Changing an antibody Fv against a Paenibacillus DUF2726 protein

The target is a DUF2726 domain-containing protein from Paenibacillus, possibly a single domain of it: MWTLLSELLNQDDKYNNLIFTTQVYLKNLLNNTAKLNDEELSYVKHNSSVDFVIYYKLNKQPLLVIEVDGFSYHENNVQQSRRDVLKNGILKKYDLPLLRLATTGSNEEEKIKNELDKVLMGG

The starting Fv, with heavy (H:) and light (L:) chains each numbered sequentially: VH: EVQLVESGGDLVKPGGSLKLSCAASRFDFSFFYMSWVRQTPDKRLEWVATINGDGNKKYYPDSVKGRFTISRDNAKNTLYLQMSSLRSEDTAMYYCARIFKGNLQYWGQGTSVTVSS VL: DVVMTQTPLSLPVSLGDQASISCRSSQSLLDSDGDTYLHWYLQKPGQSPKVLMYKVSNRASGVSDRFSGSGSGTDFTLKISRVEAEDLGVYFCSQTHNKKITFGAGTKLELK

In silico complex, binder last:
């Protein structure tokens, strides 16, 4: 994924002003905690993170969160599903678009381009 | 702060042509979708055209399709609207706007087009 | 084409009143990405329209928390908790769906 994002952002001139980072704490994406309920607030305070974030370089505005699923489980599927629901809900409350990709997926580059287009123009 | 300035509005006769310009500054023009939206004398808003950042995708409502062409010159940070076969119904204030997250985030001050015999 | 219907077309108020404006679409505005692309614009007298709310409930930069947006599917509401003089003007709802944009006819917020 790191290599794919690096190549994608360098190959196309319309992405010249985009950068990405890895392993971003969810709390660092939120301007405040005012929209969070108690369960969500606890989740954010426990250093929950996202795999990748693409930013608009000039103002550091987060544009797209990318999660790569399916390669690391330290807990059972029920706990992981609940955490994913919390993370998805928090990102939606703060208008942070999310793309989930499988490690064995195909067309990852095209999926990322399509999500960036939706960030600009919508559905 | 984003700045959008429209120009080229005029009084024209039906069947005539006109080209509008929109000068963009203080943002990365080539990244954003841009639109033209017009406000008719009855104060209703009508979308006219949209173009993507690199200019290869263009969208129009049926009311102007085939008569109007949106274009952009990213080297000059300028958006254009070429209007032809103008009708009295095209009389309006024409705004350019920058799109982000599906909405018209910033609007210019507009340029007035009057189509009258 | 998606038709946007606003009510009322004129809303007389006193300063300090609570105000509510309705917008209904002819089709659901829920996108397959889970977002609803319904937006509100305010045009003050002698000015260009400005974005007020986007995707139903998100306030644009610099917009007072006196403004709130709600709704889903086809029915949407903009509320002003306490009207101030700066709020007077025409409110338009708008939708973006399949790269097409349509607007409601507008609601004029004006003093009694």

All structures and binding outcomes here are computed predictions, not measurements.

Step 1 makes the changes H:K101M and L:G34Y. H:K101, in CDR-H3, forms a salt bridge with target D95 (unprefixed residues are the target's) and pairs backbones with V119 and L120, while the L:G34 backbone hydrogen-bonds to K92. At first look, the pair seems to hurt predicted binding badly. The pose shifts, with H:M101 against L63 and L:Y34 against N88, K92 and L98. This new packing probably cannot repay the lost salt bridges from H:K101 to D95 and L:D35 to K92.

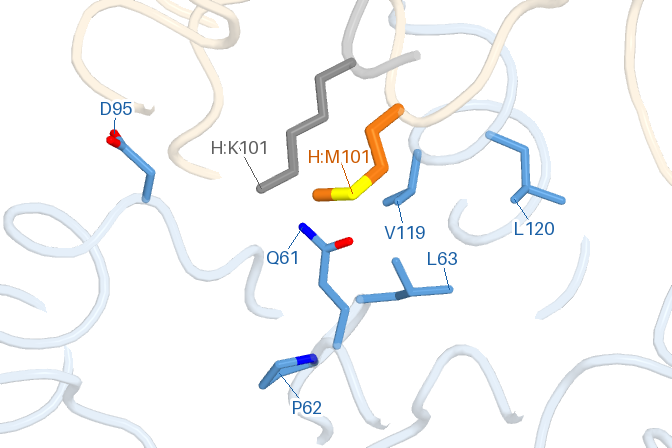
H:K101M near target L63, D95, V119 and L120, with the old side chain gray, the new one orange and target residues blue. Here and below, any dashes link polar atoms that lie close in one sampled model; only those that persist from model to model count as bonds in the text.

Step 2 tries H:Y33L and L:S32A. H:Y33 hydrogen-bonds to D117 and lies against L120 and M121; L:S32 only grazes K118. With these in place, the target is predicted to be engaged far worse than by the starting design. No reliable pose emerges. Leucine lacks both ring and hydroxyl, making it the likelier cause.

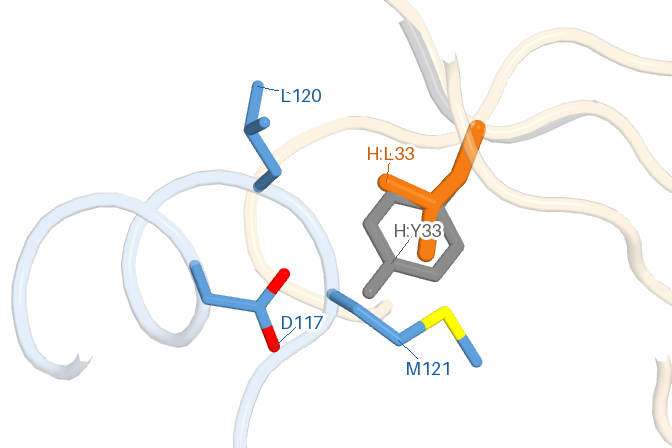
H:Y33L laid onto the earlier pose, with target D117, L120 and M121.

Step 3 tries L:D35Q and L:K99E. L:D35 pairs with K92 but sits near the like charge of D95, and L:K99 pairs with D117 and contacts M121 and G122. For predicted binding, the changes are strongly detrimental. The complex cannot be modelled with confidence. Both salt bridges lose a partner, and the new glutamate may repel D117.

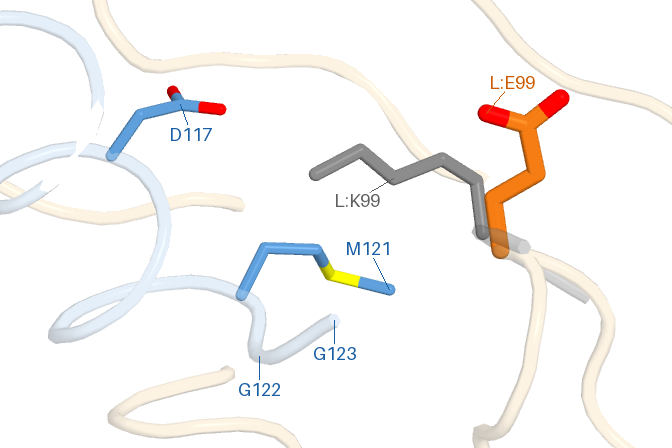
L:K99E laid onto the earlier pose, with target D117, M121, G122 and G123.

Step 4 combines H:F100H and L:N58Y. H:F100 rests on Q61, L63, V119 and L120, whereas L:N58 just brushes target K35 and D95. The prediction: a much worse binder. The pose is uncertain, but a polar histidine is plausibly a poor match for this largely hydrophobic patch.

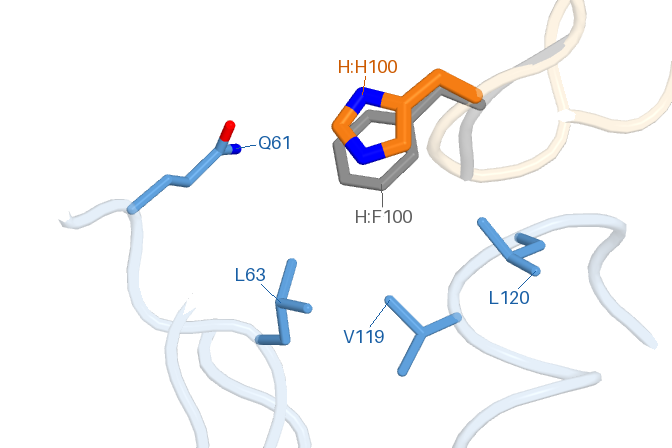
H:F100H laid onto the earlier pose, with target Q61, L63, V119 and L120.

Step 5 makes H:S30N and H:K58I, at positions with no steady contact with the target. All told, the variant is predicted to bind more strongly, and it becomes the best design so far. H:N30 lightly touches D13 and K14, while H:I58 stays clear. Nearby, H:F31 gains Y15 and H:K57 forms a salt bridge with D117, though H:D54 nears the like-charged D12. The benefit may come indirectly, from loops settling differently.

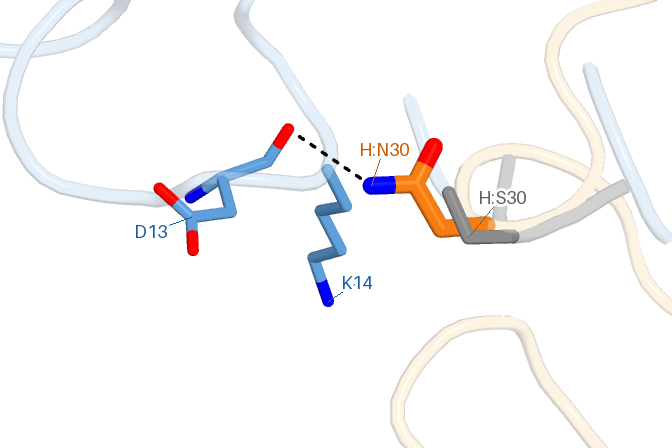
H:S30N with target D13 and K14.

Step 6 adds H:D54F and L:K55E to that design. H:D54 pairs with K14 while lying near D12, and L:K55 pairs with D95. Were the binder to take these on, the expected result would be a large loss of binding. No dependable pose is found. Removing the salt bridges and facing D95 with an acid probably outweighs any relief near D12.

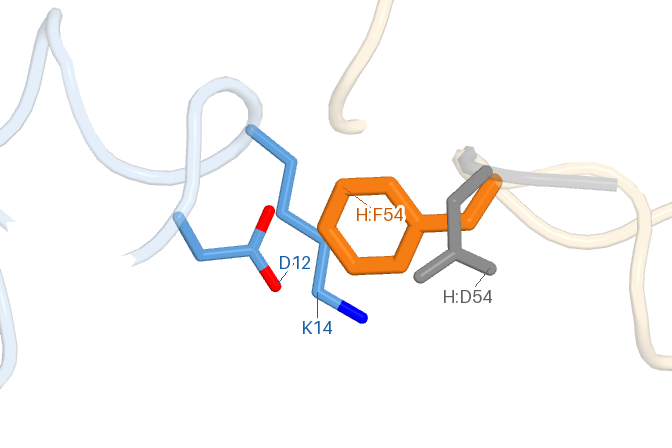
H:D54F laid onto the earlier pose, with target D12 and K14.

Step 7 tries L:G34I and L:Y37P. The glycine backbone bonds to K92, and the tyrosine lies on G122. On a quick reading, these seem very harmful to modelled binding. The pose moves: L:I34 touches K92 without the hydrogen bond, and L:P37 leaves the target. Both new residues restrict the backbone, which may distort CDR-L1.

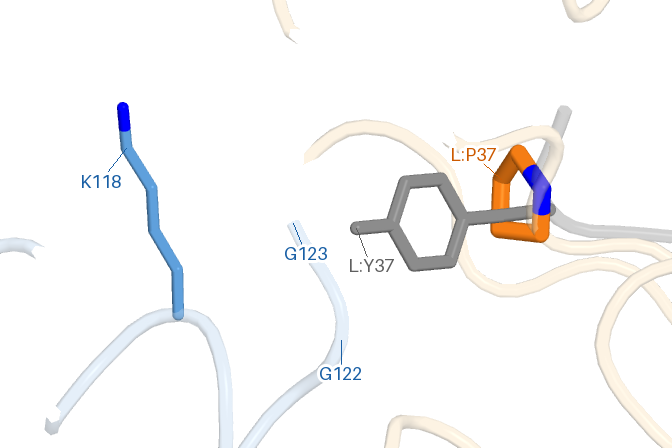
L:Y37P with target K118, G122 and G123.

Step 8 pairs H:G102W with L:D33I. H:G102 makes a backbone hydrogen bond with L120, and L:D33 scarcely reaches K118. With this pair in place, predicted engagement is far poorer than for the best design so far. There is no trustworthy pose to inspect, but tryptophan may crowd a spot where the backbones must meet.

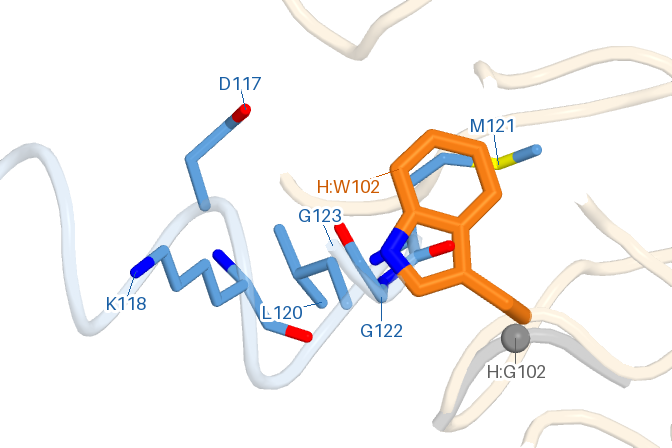
H:G102W laid onto the earlier pose, with target K118, L120, M121 and G122.

Step 9 tries H:F100Y and L:Y54N. The phenylalanine sits on L63, V119 and L120, and the framework tyrosine on D95. The changes are computed to be highly detrimental to binding, and the pose is unresolved. The hydrophobic patch may reject even an added hydroxyl, or the ring beside D95 may be missed.

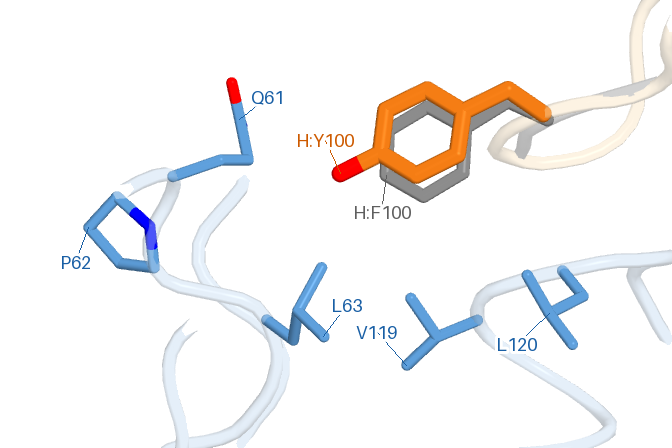
H:F100Y laid onto the earlier pose, with target Q61, L63, V119 and L120.

Step 10 makes H:F31H and H:G102A. H:F31 nestles among Y15, L18, Y56, L63 and L120, and H:G102 bonds to the L120 backbone. The modelled outcome: a far weaker binder. No convincing pose appears. Histidine brings polarity into an oily cluster, and even a methyl group may be too much at H:102.

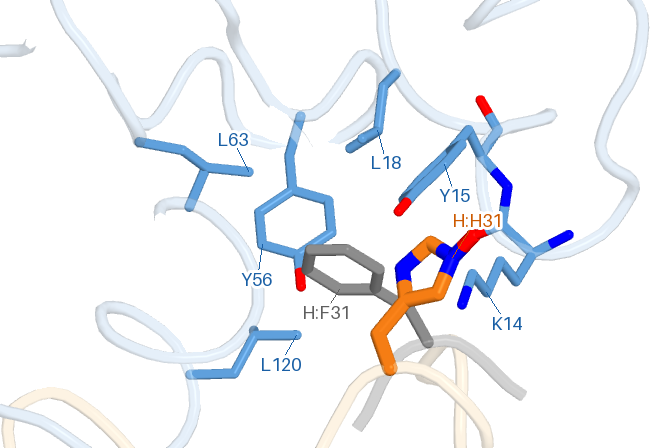
H:F31H with target Y15, L18, Y56, L63 and L120.

Step 11 tries H:G102Q and L:G34R, replacing the glycines whose backbones bond to L120 and K92. Overall, this variant is expected to bind much more weakly. H:Q102 hydrogen-bonds to the backbone of K118 and M121, but both it and H:K101 lose their backbone bonds to L120. L:R34 hardly touches the like-charged K92. The new bonds seem a poor substitute for close backbone pairing.

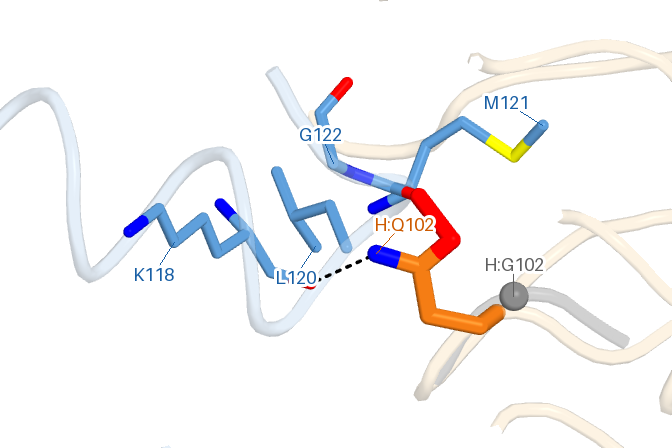
H:G102Q with target K118, L120, M121 and G122.

Step 12 combines L:D31S and L:N58Y. L:D31 lies against G123, and L:N58 skims D95. Were the binder to adopt them, predicted binding would improve, so both are carried forward. L:S31 and L:Y37 now hydrogen-bond to the G123 backbone, while L:Y58 reaches the K92 backbone and lies against D95. Either change could be responsible, with neutral hydroxyls apparently suiting these exposed backbone groups. The presence of L:N58Y here also points to H:F100H as the trouble in step 4.

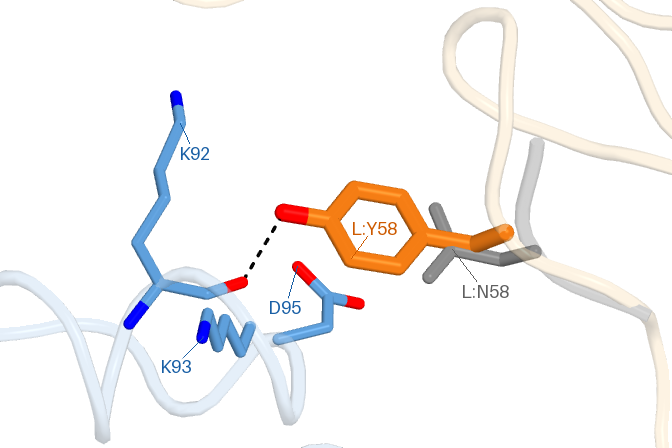
L:N58Y with target K92, K93 and D95.

Step 13 adds H:D28A and H:Q105E. H:D28 hydrogen-bonds to N17, touches N17 and Y56, and bonds to Y56 through its backbone; H:Q105 has no steady contact. At a glance, the pair seems to help predicted binding, and it joins the best design so far. H:A28 keeps everything except the N17 hydrogen bond, which thus appears dispensable, and H:E105 stays off the target. The contacts do not explain the gain.

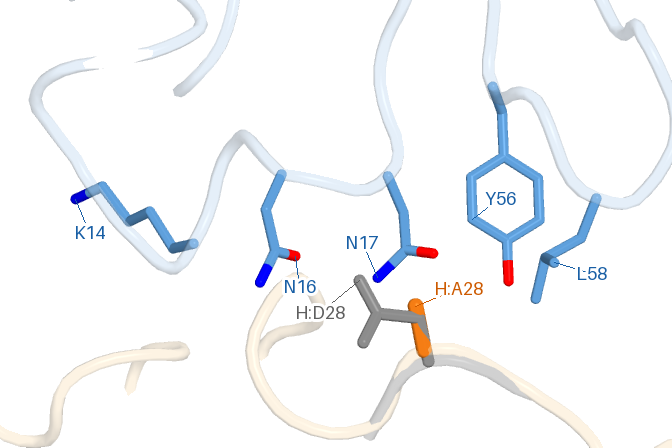
H:D28A with target N17, Y56 and L58.

Step 14 tries H:F31I and H:G102W, altering the ring amid Y15, L18, Y56, L63 and L120 and the glycine paired with L120. With these in place, the model engages the target far less well than the best design so far. H:I31 reaches only K14 and Y56. H:W102 lies on M121 and G122, but the L120 backbone bonds from H:101 and H:102 vanish. Isoleucine probably underfills its site while tryptophan pushes the backbones apart.

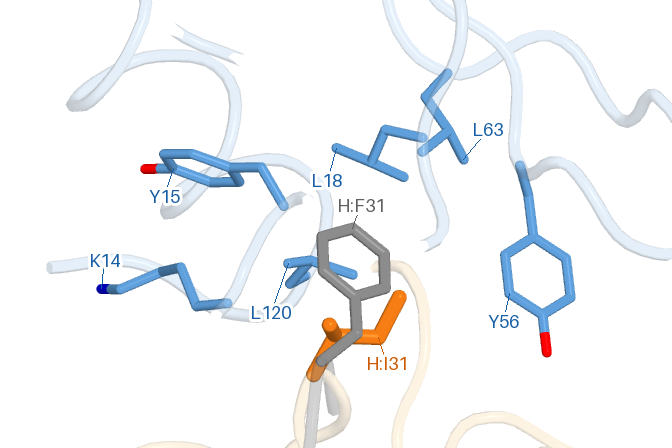
H:F31I with target K14, Y15, L18, Y56, L63 and L120.

Step 15 makes H:F100V and L:S31H. H:F100 covers Q61, L63, V119 and L120, and L:S31 bonds to the G123 backbone. For expected binding, the pair is severely detrimental. The binder cannot be placed with confidence. Valine is hydrophobic but may be too short, and histidine may not fit where serine does.

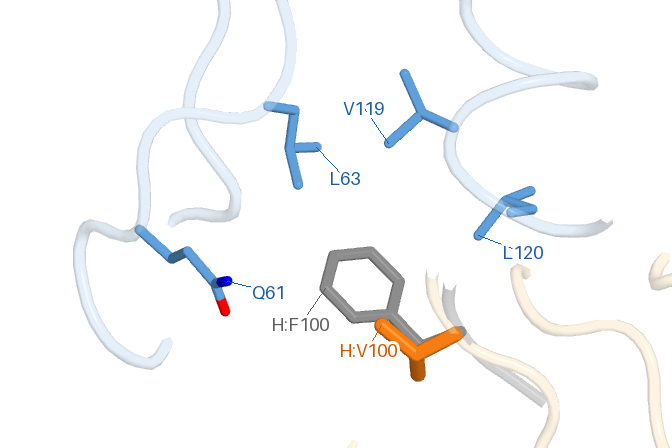
H:F100V laid onto the earlier pose, with target Q61, L63, V119 and L120.

Step 16 tries H:Y33G and L:Y37I. H:Y33 bonds to D117 and leans on L120 and M121, while L:Y37 covers G122 and G123 and bonds to the latter. The prediction: a much poorer binder. H:G33 makes only a backbone bond with L120, L:I37 loses touch, and H:K57 no longer pairs with D117. New contacts, including a salt bridge from L:D33 to K118, apparently cannot replace the tyrosines.

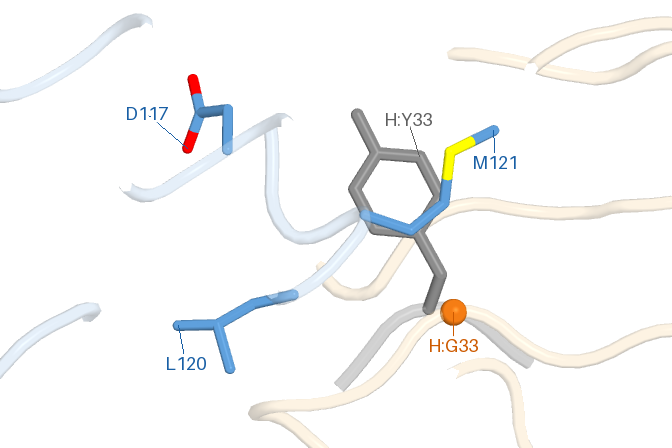
H:Y33G with target D117, L120 and M121.

The best design overall comes from step 13 and carries H:D28A, H:S30N, H:K58I, H:Q105E, L:D31S and L:N58Y. It has a confidently modelled interface and is predicted to bind far better than the start: VH: EVQLVESGGDLVKPGGSLKLSCAASRFAFNFFYMSWVRQTPDKRLEWVATINGDGNKIYYPDSVKGRFTISRDNAKNTLYLQMSSLRSEDTAMYYCARIFKGNLEYWGQGTSVTVSS VL: DVVMTQTPLSLPVSLGDQASISCRSSQSLLSSDGDTYLHWYLQKPGQSPKVLMYKVSYRASGVSDRFSGSGSGTDFTLKISRVEAEDLGVYFCSQTHNKKITFGAGTKLELK

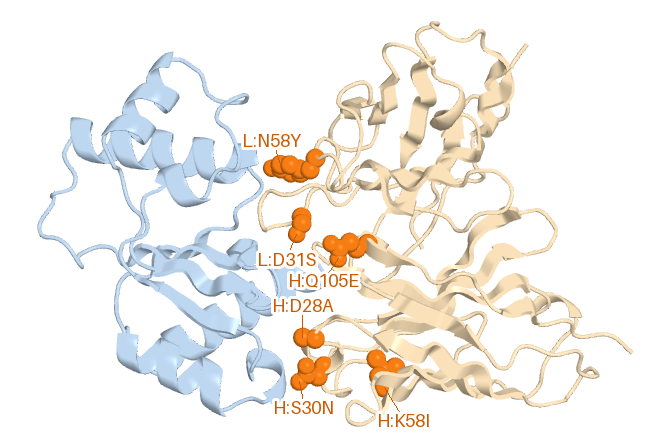
The final complex, with the target pale blue, the binder pale orange and side chains that differ from the start as orange spheres.

Because the changes come in pairs, the lesson for any one position is an inference. The predictions favor a core built around target L120: phenylalanine at H:31 and H:100 for the hydrophobic surface including L18, Y56, L63 and V119, and tyrosine at H:33 for D117 and M121. They favor glycine at H:102, letting CDR-H3 pair with the target backbone, and at L:34 beside K92.

Around this core they favor complementary charge, with lysines at H:101 and L:55 for D95, H:K57 for D117, and aspartates at H:54 for K14 and L:35 for K92. L:K99 is worth keeping beside M121 and G122, as is L:Y54 beside D95. Hydroxyls at L:S31, L:Y37 and L:Y58 suit the backbone at G123 and K92. The predicted gains come from the rim, while the things to avoid are smaller or more polar replacements for the core rings, side chains on the contact glycines, and acids facing D95 or D117 in place of lysines.